Target, a HEPN domain-containing protein from Pseudomonadota: MDQRIQELAIKAREHWEKWLPRKTKELKDAGQFYAALHIVAVYTQAKIDEFIAKGYDKHKAEELALPLYILLEPEIQSPPPILH

Starting design, a 79-residue minibinder: EEEEEEEEEEKEEEEEELEEQASELQEELTRKIKELMRRDGGGDLEDVIEAIARKYGKVAKRLERVMDRLEELEEELND

Co-folded model of the target and the binder:
Amino acid sequence: MDQRIQELAIKAREHWEKWLPRKTKELKDAGQFYAALHIVAVYTQAKIDEFIAKGYDKHKAEELALPLYILLEPEIQSPPPILH
Amino acid sequence: EEEEEEEEEEKEEEEEELEEQASELQEELTRKIKELMRRDGGGDLEDVIEAIARKYGKVAKRLERVMDRLEELEEELND
Repeated sequence: MDQRIQELAIKAREHWEKWLPRKTKELKDAGQFYAALHIVAVYTQAKIDEFIAKGYDKHKAEELALPLYILLEPEIQSPPPILH
Repeated sequence: EEEEEEEEEEKEEEEEELEEQASELQEELTRKIKELMRRDGGGDLEDVIEAIARKYGKVAKRLERVMDRLEELEEELND
């Protein structure tokens, strides 16, 4: 049962560590990183189930749901240490 | 050295225990998350993350420690 949620959490971890390093650092500093990954995985799975109920196949449902919570826009292509 | 081999066996045993703890913590979080989703109608994602940190921060921090240790063990055991 939790396998789908775990897979989604892994996708979120990989994406956030690579493309959202500030969000990742902030959450890890607060001790909330893995909880946040789990939260977005649960939200995304619920959205996938909603799309399937509306008639989308599984691949399309995932394409629609993943960008909502997991595949977020990258923060910056360059290192962020030049912040003021 | 014999000390290194005993250390790896202890790490493998620790990994198994932590995987069970992680599963239990994740199931508890799932229940709490679903309660918040129903109650608040799914509000903004950032608000839900903040609510979990505020109301269930000990569970979240314990999960963090367990997952961090699991990552360390997996790398050490994979060489």

The site is mostly helical. It includes the target's hydrophobic Ile39, Val40, Val42, Tyr43 and Tyr69, the stretch from Gly31 to His38, and the charged Arg13 and Lys23. Every structure and outcome here is computed, and none comes from a binding measurement.

Each round edits the template, meaning the best design so far. Edited residues belong to the binder, and the partners they touch belong to the target. Edits come in groups, so explanations are inferences.

## Round 1: The margins

What happens with Gly42→Ala and Asp68→Lys, at residues that only graze the target's Tyr43 and Tyr34, respectively?

The pair is predicted to be harmless, but no better, so the template stays. Ala42, in a loop, gains a backbone hydrogen bond to Tyr43, while Lys68 brushes Lys28. Both positions seem peripheral.

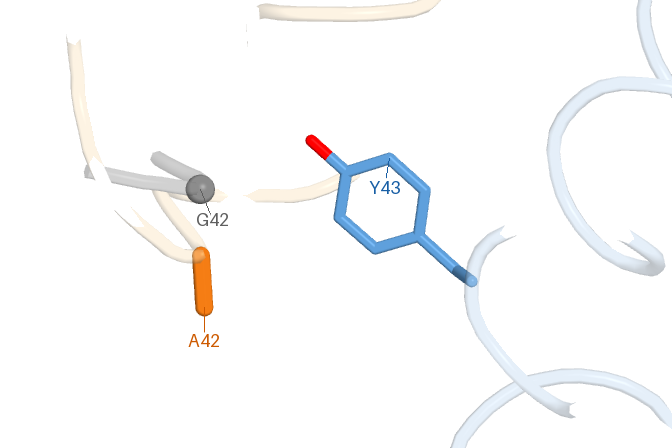
Gly42→Ala beside target Tyr43, with the old side chain in gray, the new in orange and target residues in blue. These views use one predicted model apiece and draw its polar contacts as dashes; only those that persist from model to model count as bonds in the text.

## Round 2: Helices 1, 2 and 3

How do Glu27→Met, Leu45→Asn, Val48→Ala and Met67→Arg fare? Leu45 rests on Val40 and Tyr69, Val48 on Tyr43, and Met67 on Tyr34. Glu27 has no steady partner.

This design is predicted to bind more weakly. Arg67 still reaches Tyr34, but Asn45 and Ala48 lose hold of the target. Polar or tiny side chains probably cover this hydrophobic patch poorly.

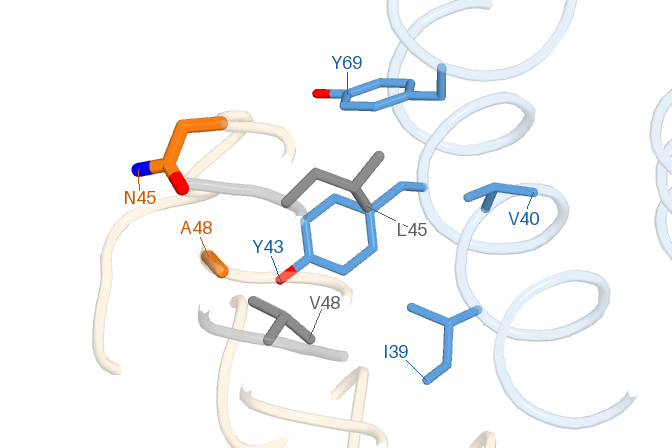
Leu45→Asn and Val48→Ala with target Ile39, Val40, Tyr43 and Tyr69.

## Round 3: A ring and a charge reversal

What about Leu45→Phe and Glu64→Lys? Leu45 touches Val40 and Tyr69, while Glu64, in helix 3, lies against Gly31 and Phe33 and hydrogen-bonds to the backbone of Phe33 and Tyr34.

The result is a far poorer predicted binder. Phe45 keeps both partners, but Lys64 retains only Gly31. Glutamate can accept hydrogen bonds from backbone NH groups and lysine cannot, which may explain the drop.

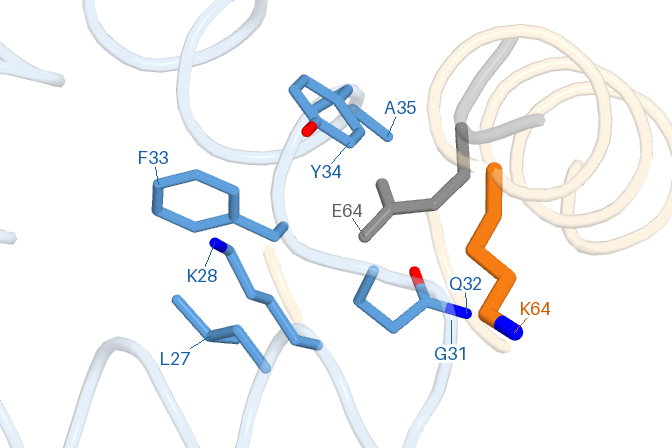
Glu64→Lys beside the target stretch from Gly31 to Ala35.

## Round 4: Adding charges

What follows from Gln26→Glu, Glu27→Ser, Ile33→Lys and Ala53→Glu? Gln26 contacts His38, Glu27 is free, and Ala53 touches Gln32. Ile33, in helix 1, nestles among His38, Ile39, Val42 and Tyr43.

Together they are predicted to be very harmful, and no reliable bound arrangement emerges. Burying a lysine among largely hydrophobic neighbors is a plausible cause.

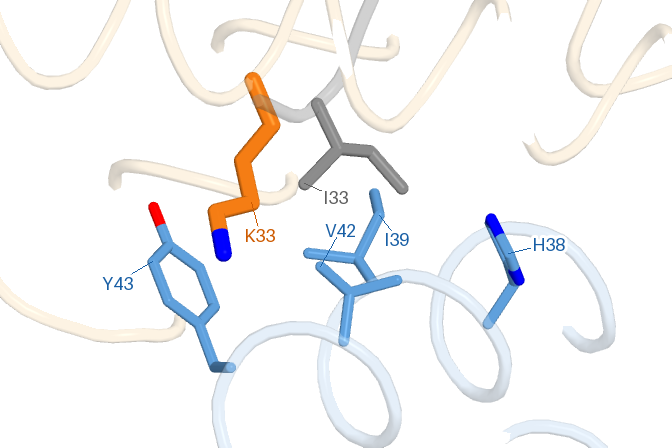
Ile33→Lys with target His38, Ile39, Val42 and Tyr43.

## Round 5: Shorter side chains

Where do Lys34→Glu, Met37→Val, Glu64→Asn and Glu71→Asp lead? Lys34 skims Val42, Met37 leans on Tyr43, Glu64 bonds to the target backbone, and Glu71 hydrogen-bonds to Tyr34.

Weaker binding is predicted. Asp71 adds a salt bridge to Arg13 and Val37 keeps Tyr43, but Asn64 loses the backbone bonds, perhaps because it is too short.

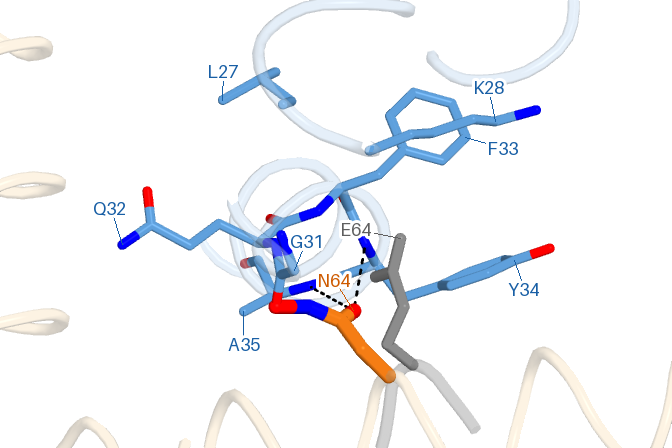
Glu64→Asn near target Gly31, Phe33 and Tyr34.

## Round 6: Helices 1 and 3

How does the design respond to Ile33→Lys, Met37→Tyr, Glu64→Ala and Asp68→Tyr? Ile33 and Met37 share Tyr43, Glu64 holds the target backbone, and Asp68 hardly reaches Tyr34.

It is predicted to bind much more weakly, and its placement is too uncertain to read contacts from. Lys33 is again a suspect, as is Ala64, whose side chain cannot hydrogen-bond.

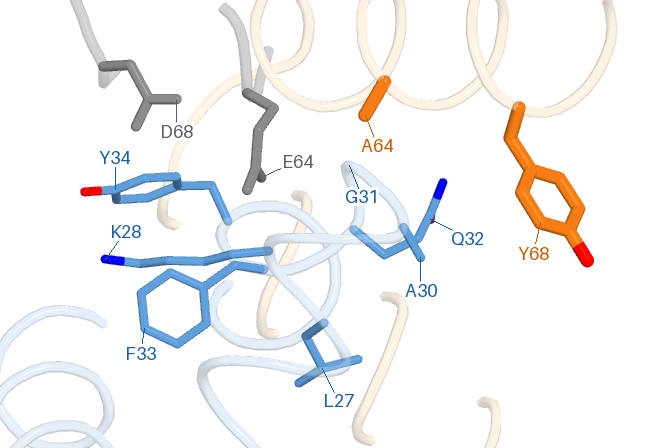
Glu64→Ala and Asp68→Tyr, laid onto the template's pose, near target Gly31 to Tyr34.

## Round 7: Two tyrosines

What do Leu45→Tyr and Glu46→Tyr do in helix 2? Leu45 covers Val40 and Tyr69, and Glu46 forms a salt bridge with Lys23.

They make a poorer predicted binder. Tyr45 keeps the same partners, while Tyr46 only brushes Lys23. The lost charge pair is the most visible cost.

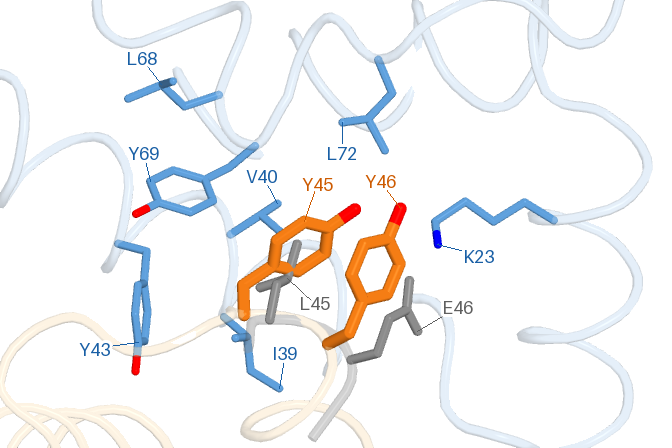
Leu45→Tyr and Glu46→Tyr with target Lys23, Val40 and Tyr69.

## Round 8: Redistributing bulk

What comes of Glu27→Asp, Val48→Met, Ala53→Tyr and Met67→Val? Glu27 has no stable contact, and the others touch Tyr43, Gln32 and Tyr34, respectively.

Predicted binding is much weaker. Tyr53 gains Ala35 and a hydrogen bond to the Gln32 backbone, but binder Glu64 loses its bond to Tyr34. Asp27 also sits near the target's Asp2, where like charges may repel.

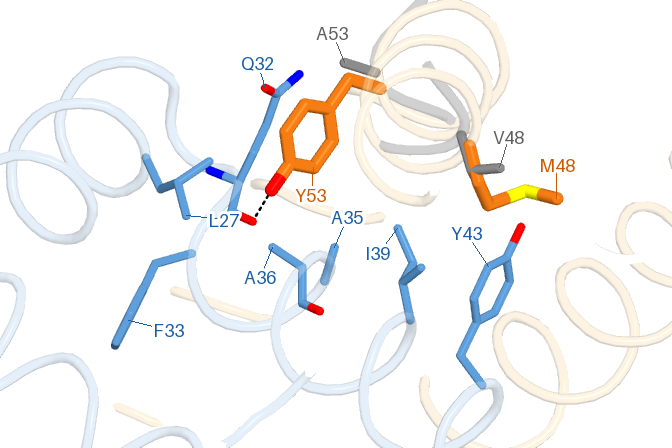
Ala53→Tyr and Val48→Met with target Gln32, Ala35 and Tyr43.

## Round 9: Along helix 1

What is the effect of Thr30→Leu and Met37→Thr? Thr30 hydrogen-bonds to His38, and Met37 lies against Tyr43.

The edits are predicted to be strongly harmful. Thr37 keeps Tyr43, but Leu30 touches Ile5 instead of His38. Binder Gln26 also loses its backbone bond to His38, so helix 1 may depend on the threonine hydroxyl for its seating.

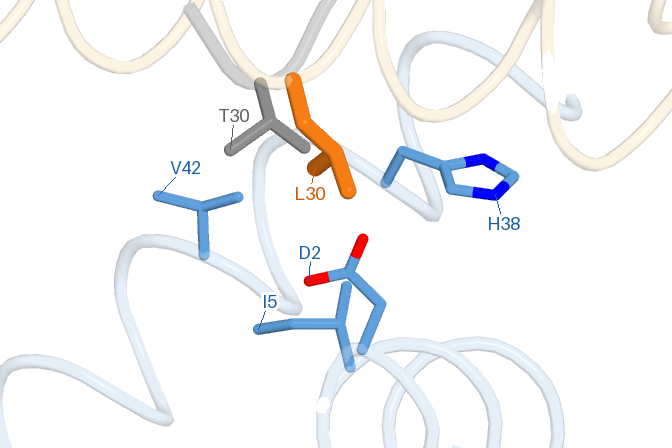
Thr30→Leu with target Ile5, His38 and Val42.

## Round 10: Moving a charge

How do Glu46→Met and Leu63→Lys play out? Glu46 pairs with Lys23, and Leu63 sits against Tyr34.

The variant is a much poorer predicted binder. Met46 finds no lasting partner, and Lys63 leaves Tyr34 to hydrogen-bond with His38. That bond apparently cannot repay the lost salt bridge and hydrophobic packing.

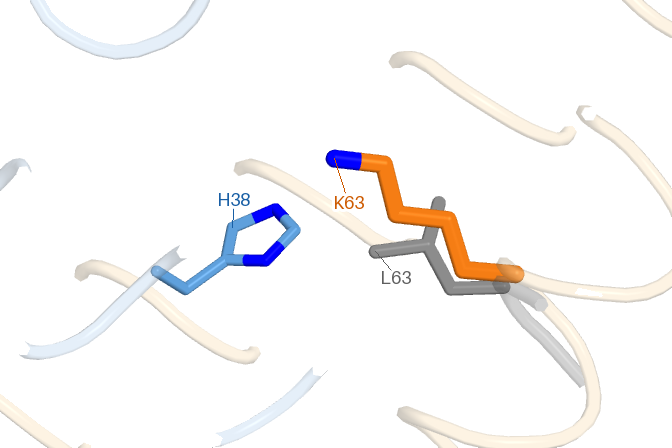
Leu63→Lys with target His38, the old binder laid onto the new pose.

## Round 11: Positions 53 and 64

What if Ala53→Asn accompanies Glu64→Ile? Ala53 touches Gln32, and Glu64 bonds to the backbone of Phe33 and Tyr34.

The design is predicted to bind more weakly. Asn53 bonds to the Gly31 backbone, while Ile64 merely rests on Tyr34. The binder shifts, possibly because the glutamate no longer pins it.

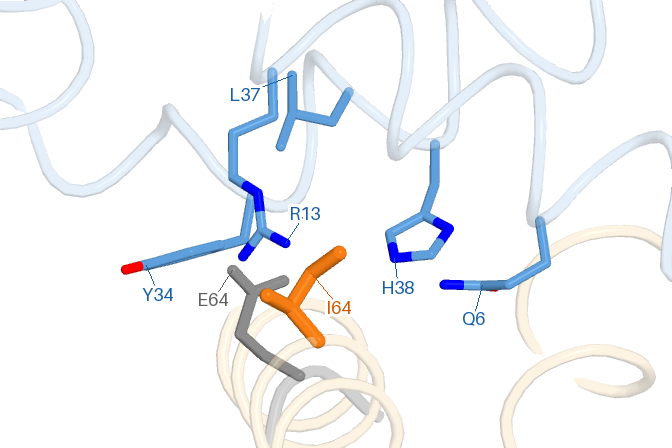
Glu64→Ile near target Tyr34 and His38, the old binder laid onto the new pose.

## Round 12: Trimming two residues

What changes with Leu45→Val and Glu71→Asp? Leu45 contacts Val40 and Tyr69, and Glu71 hydrogen-bonds to Tyr34.

This pair is predicted to bind more tightly and becomes the template. Val45 sits against Tyr43 and Tyr69, and Asp71 keeps the Tyr34 bond while adding a salt bridge to Arg13. Either could contribute, though the same bridge did not rescue round 5.

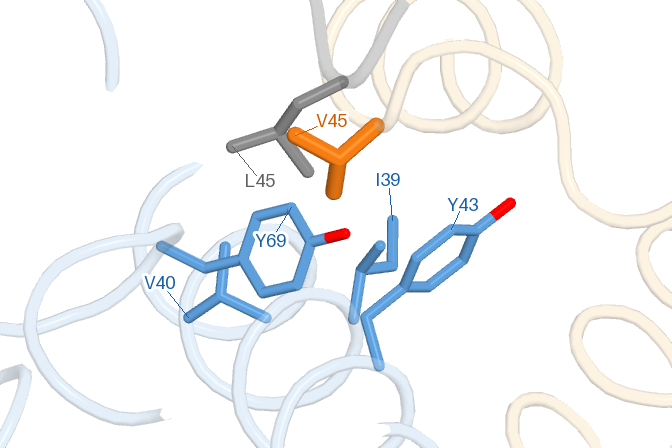
Leu45→Val with target Val40, Tyr43 and Tyr69.

## Round 13: Along helix 3

How about Leu63→Glu, Glu64→Leu, Asp68→Glu and Asp71→Glu? All four original residues touch Tyr34, Asp68 only faintly. Glu64 also bonds to the target backbone, and Asp71 pairs with Arg13.

Far weaker binding is predicted. Glu63 turns to His38, Leu64 makes no backbone bonds, and Glu71 keeps Arg13 but loses its Tyr34 bond. The weakened hold around Tyr34 probably matters most.

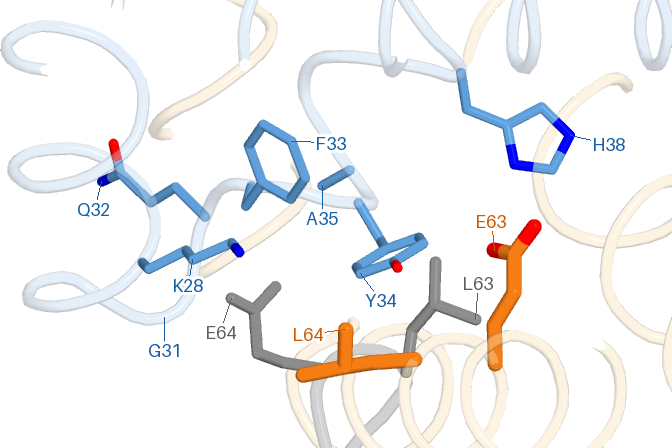
Glu64→Leu and Leu63→Glu with target Phe33, Tyr34 and His38.

## Round 14: Across the binder

What results from Glu5→Asp, Gln26→Ala, Ala53→Leu and Lys61→His? Glu5 has no steady partner, and Lys61 skims Ala30 to Gln32. Gln26 touches Met1 and His38, with a backbone bond to the latter, and Ala53 meets Gln32.

The set is predicted to be helpful and is carried forward. Ala26 preserves the backbone bond, Leu53 reaches Ile39 as well as Gln32, and Asp5 and His61 make no stable contact. Leucine's added hydrophobic packing is a reasonable, unproven explanation.

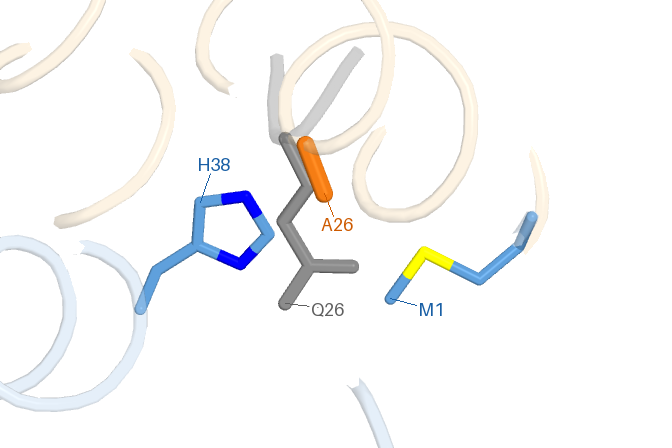
Gln26→Ala with target Met1 and His38.

## Round 15: Two rings

What do Thr30→Tyr and Glu64→His bring? Thr30 bonds to His38 and touches Val42, while Glu64 now bonds along the backbone from Gln32 to Ala35.

They give a far poorer predicted binder. Tyr30 keeps only Val42, and His64 lies against Lys28, Gly31 and Tyr34. Both lose their hydrogen bonds, which packing apparently cannot replace.

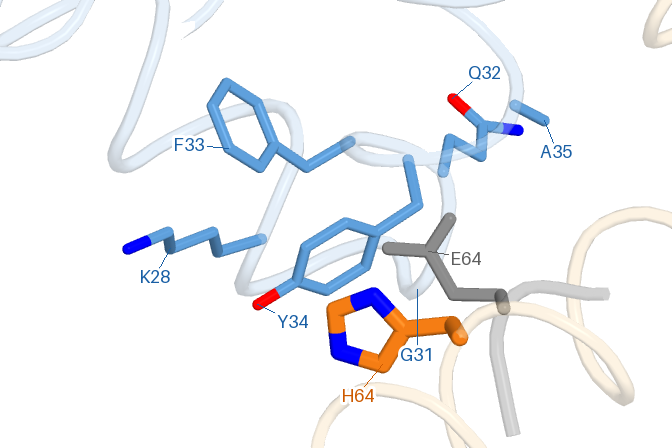
Glu64→His with target Lys28 and Gly31 to Ala35.

## Round 16: Hydrophobic swaps

How do Ile52→Val and Leu63→Phe compare with the template? Ile52 touches Ile39 and Tyr43, while Leu63 by now only grazes Tyr34 and His38.

The design is a better predicted binder and takes over as the template. Val52 keeps Ile39, and Phe63 settles against Tyr34 and Ala35. The ring may fill space that leucine left open.

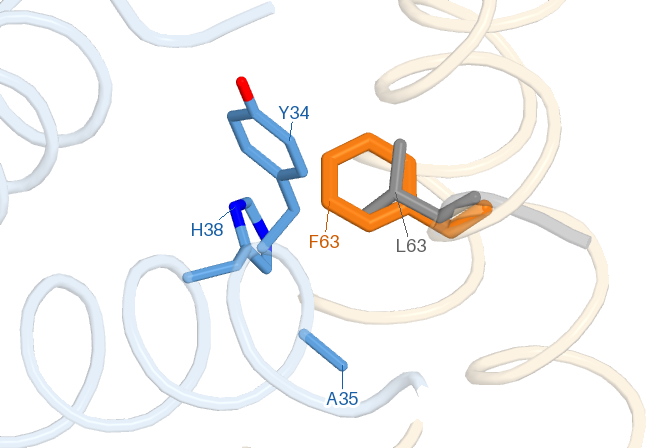
Leu63→Phe with target Tyr34, Ala35 and His38.

## Round 17: Larger side chains

What happens with Glu27→Tyr, Thr30→Tyr, Asp44→Met and Ala60→Met? Glu27 now bonds to the Met1 backbone and Thr30 to His38. Asp44 and Ala60 lightly touch Tyr69 and Ala35, respectively.

This variant is predicted to bind much more weakly. Both tyrosines contact Met1, but the hydrogen bonds are gone, and Met44 has no steady partner. Met60 reaches Ala35 and Ile39, perhaps crowding binder Phe63, which loses Ala35.

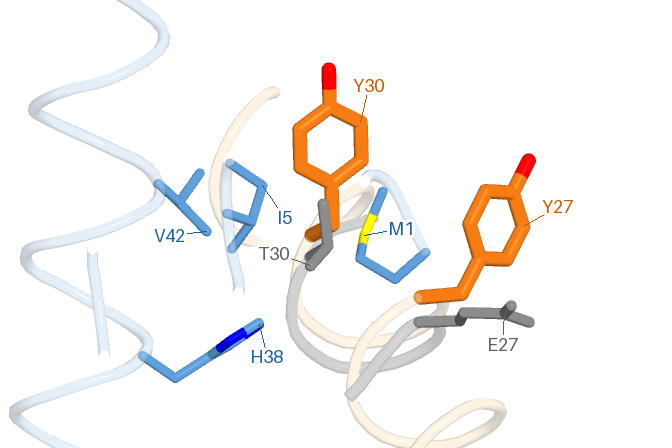
Thr30→Tyr and Glu27→Tyr with target Met1, His38 and Val42.

## What this target wants

The best design comes from round 16 and also carries the edits of rounds 12 and 14. It is a far better predicted binder than the start, with a confidently modelled interface.

Its sequence: EEEEDEEEEEKEEEEEELEEQASELAEELTRKIKELMRRDGGGDVEDVIEAVLRKYGKVAHRFERVMDRLDELEEELND

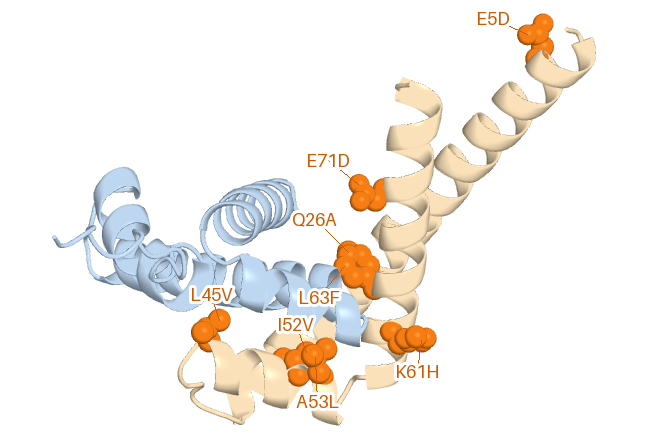
The final complex, with the target in pale blue, the binder in pale orange and side chains that differ from the start as orange spheres.

The predictions favor a hydrophobic center. Binder Ile33, Met37, Val45, Val48, Ile49, Val52 and Leu53 cover the target surface around Ile39, Val40, Val42, Tyr43 and Tyr69, while binder Phe63 and Met67 rest on target Tyr34.

Around that center, they favor precisely placed polar groups. Binder Glu64 bonds to the target backbone from Gln32 to Ala35, and every design that replaces it fares worse. Binder position 30 suits a small hydroxyl-bearing residue facing target His38, and acids at binder positions 46 and 71 meet target Lys23 and Arg13.

The predictions argue against charges at binder positions 33 and 63, bulk at 30, polar or aromatic residues at 45, and trading established hydrogen bonds for extra packing. Since no edit is tested alone, these preferences remain inferences from combinations.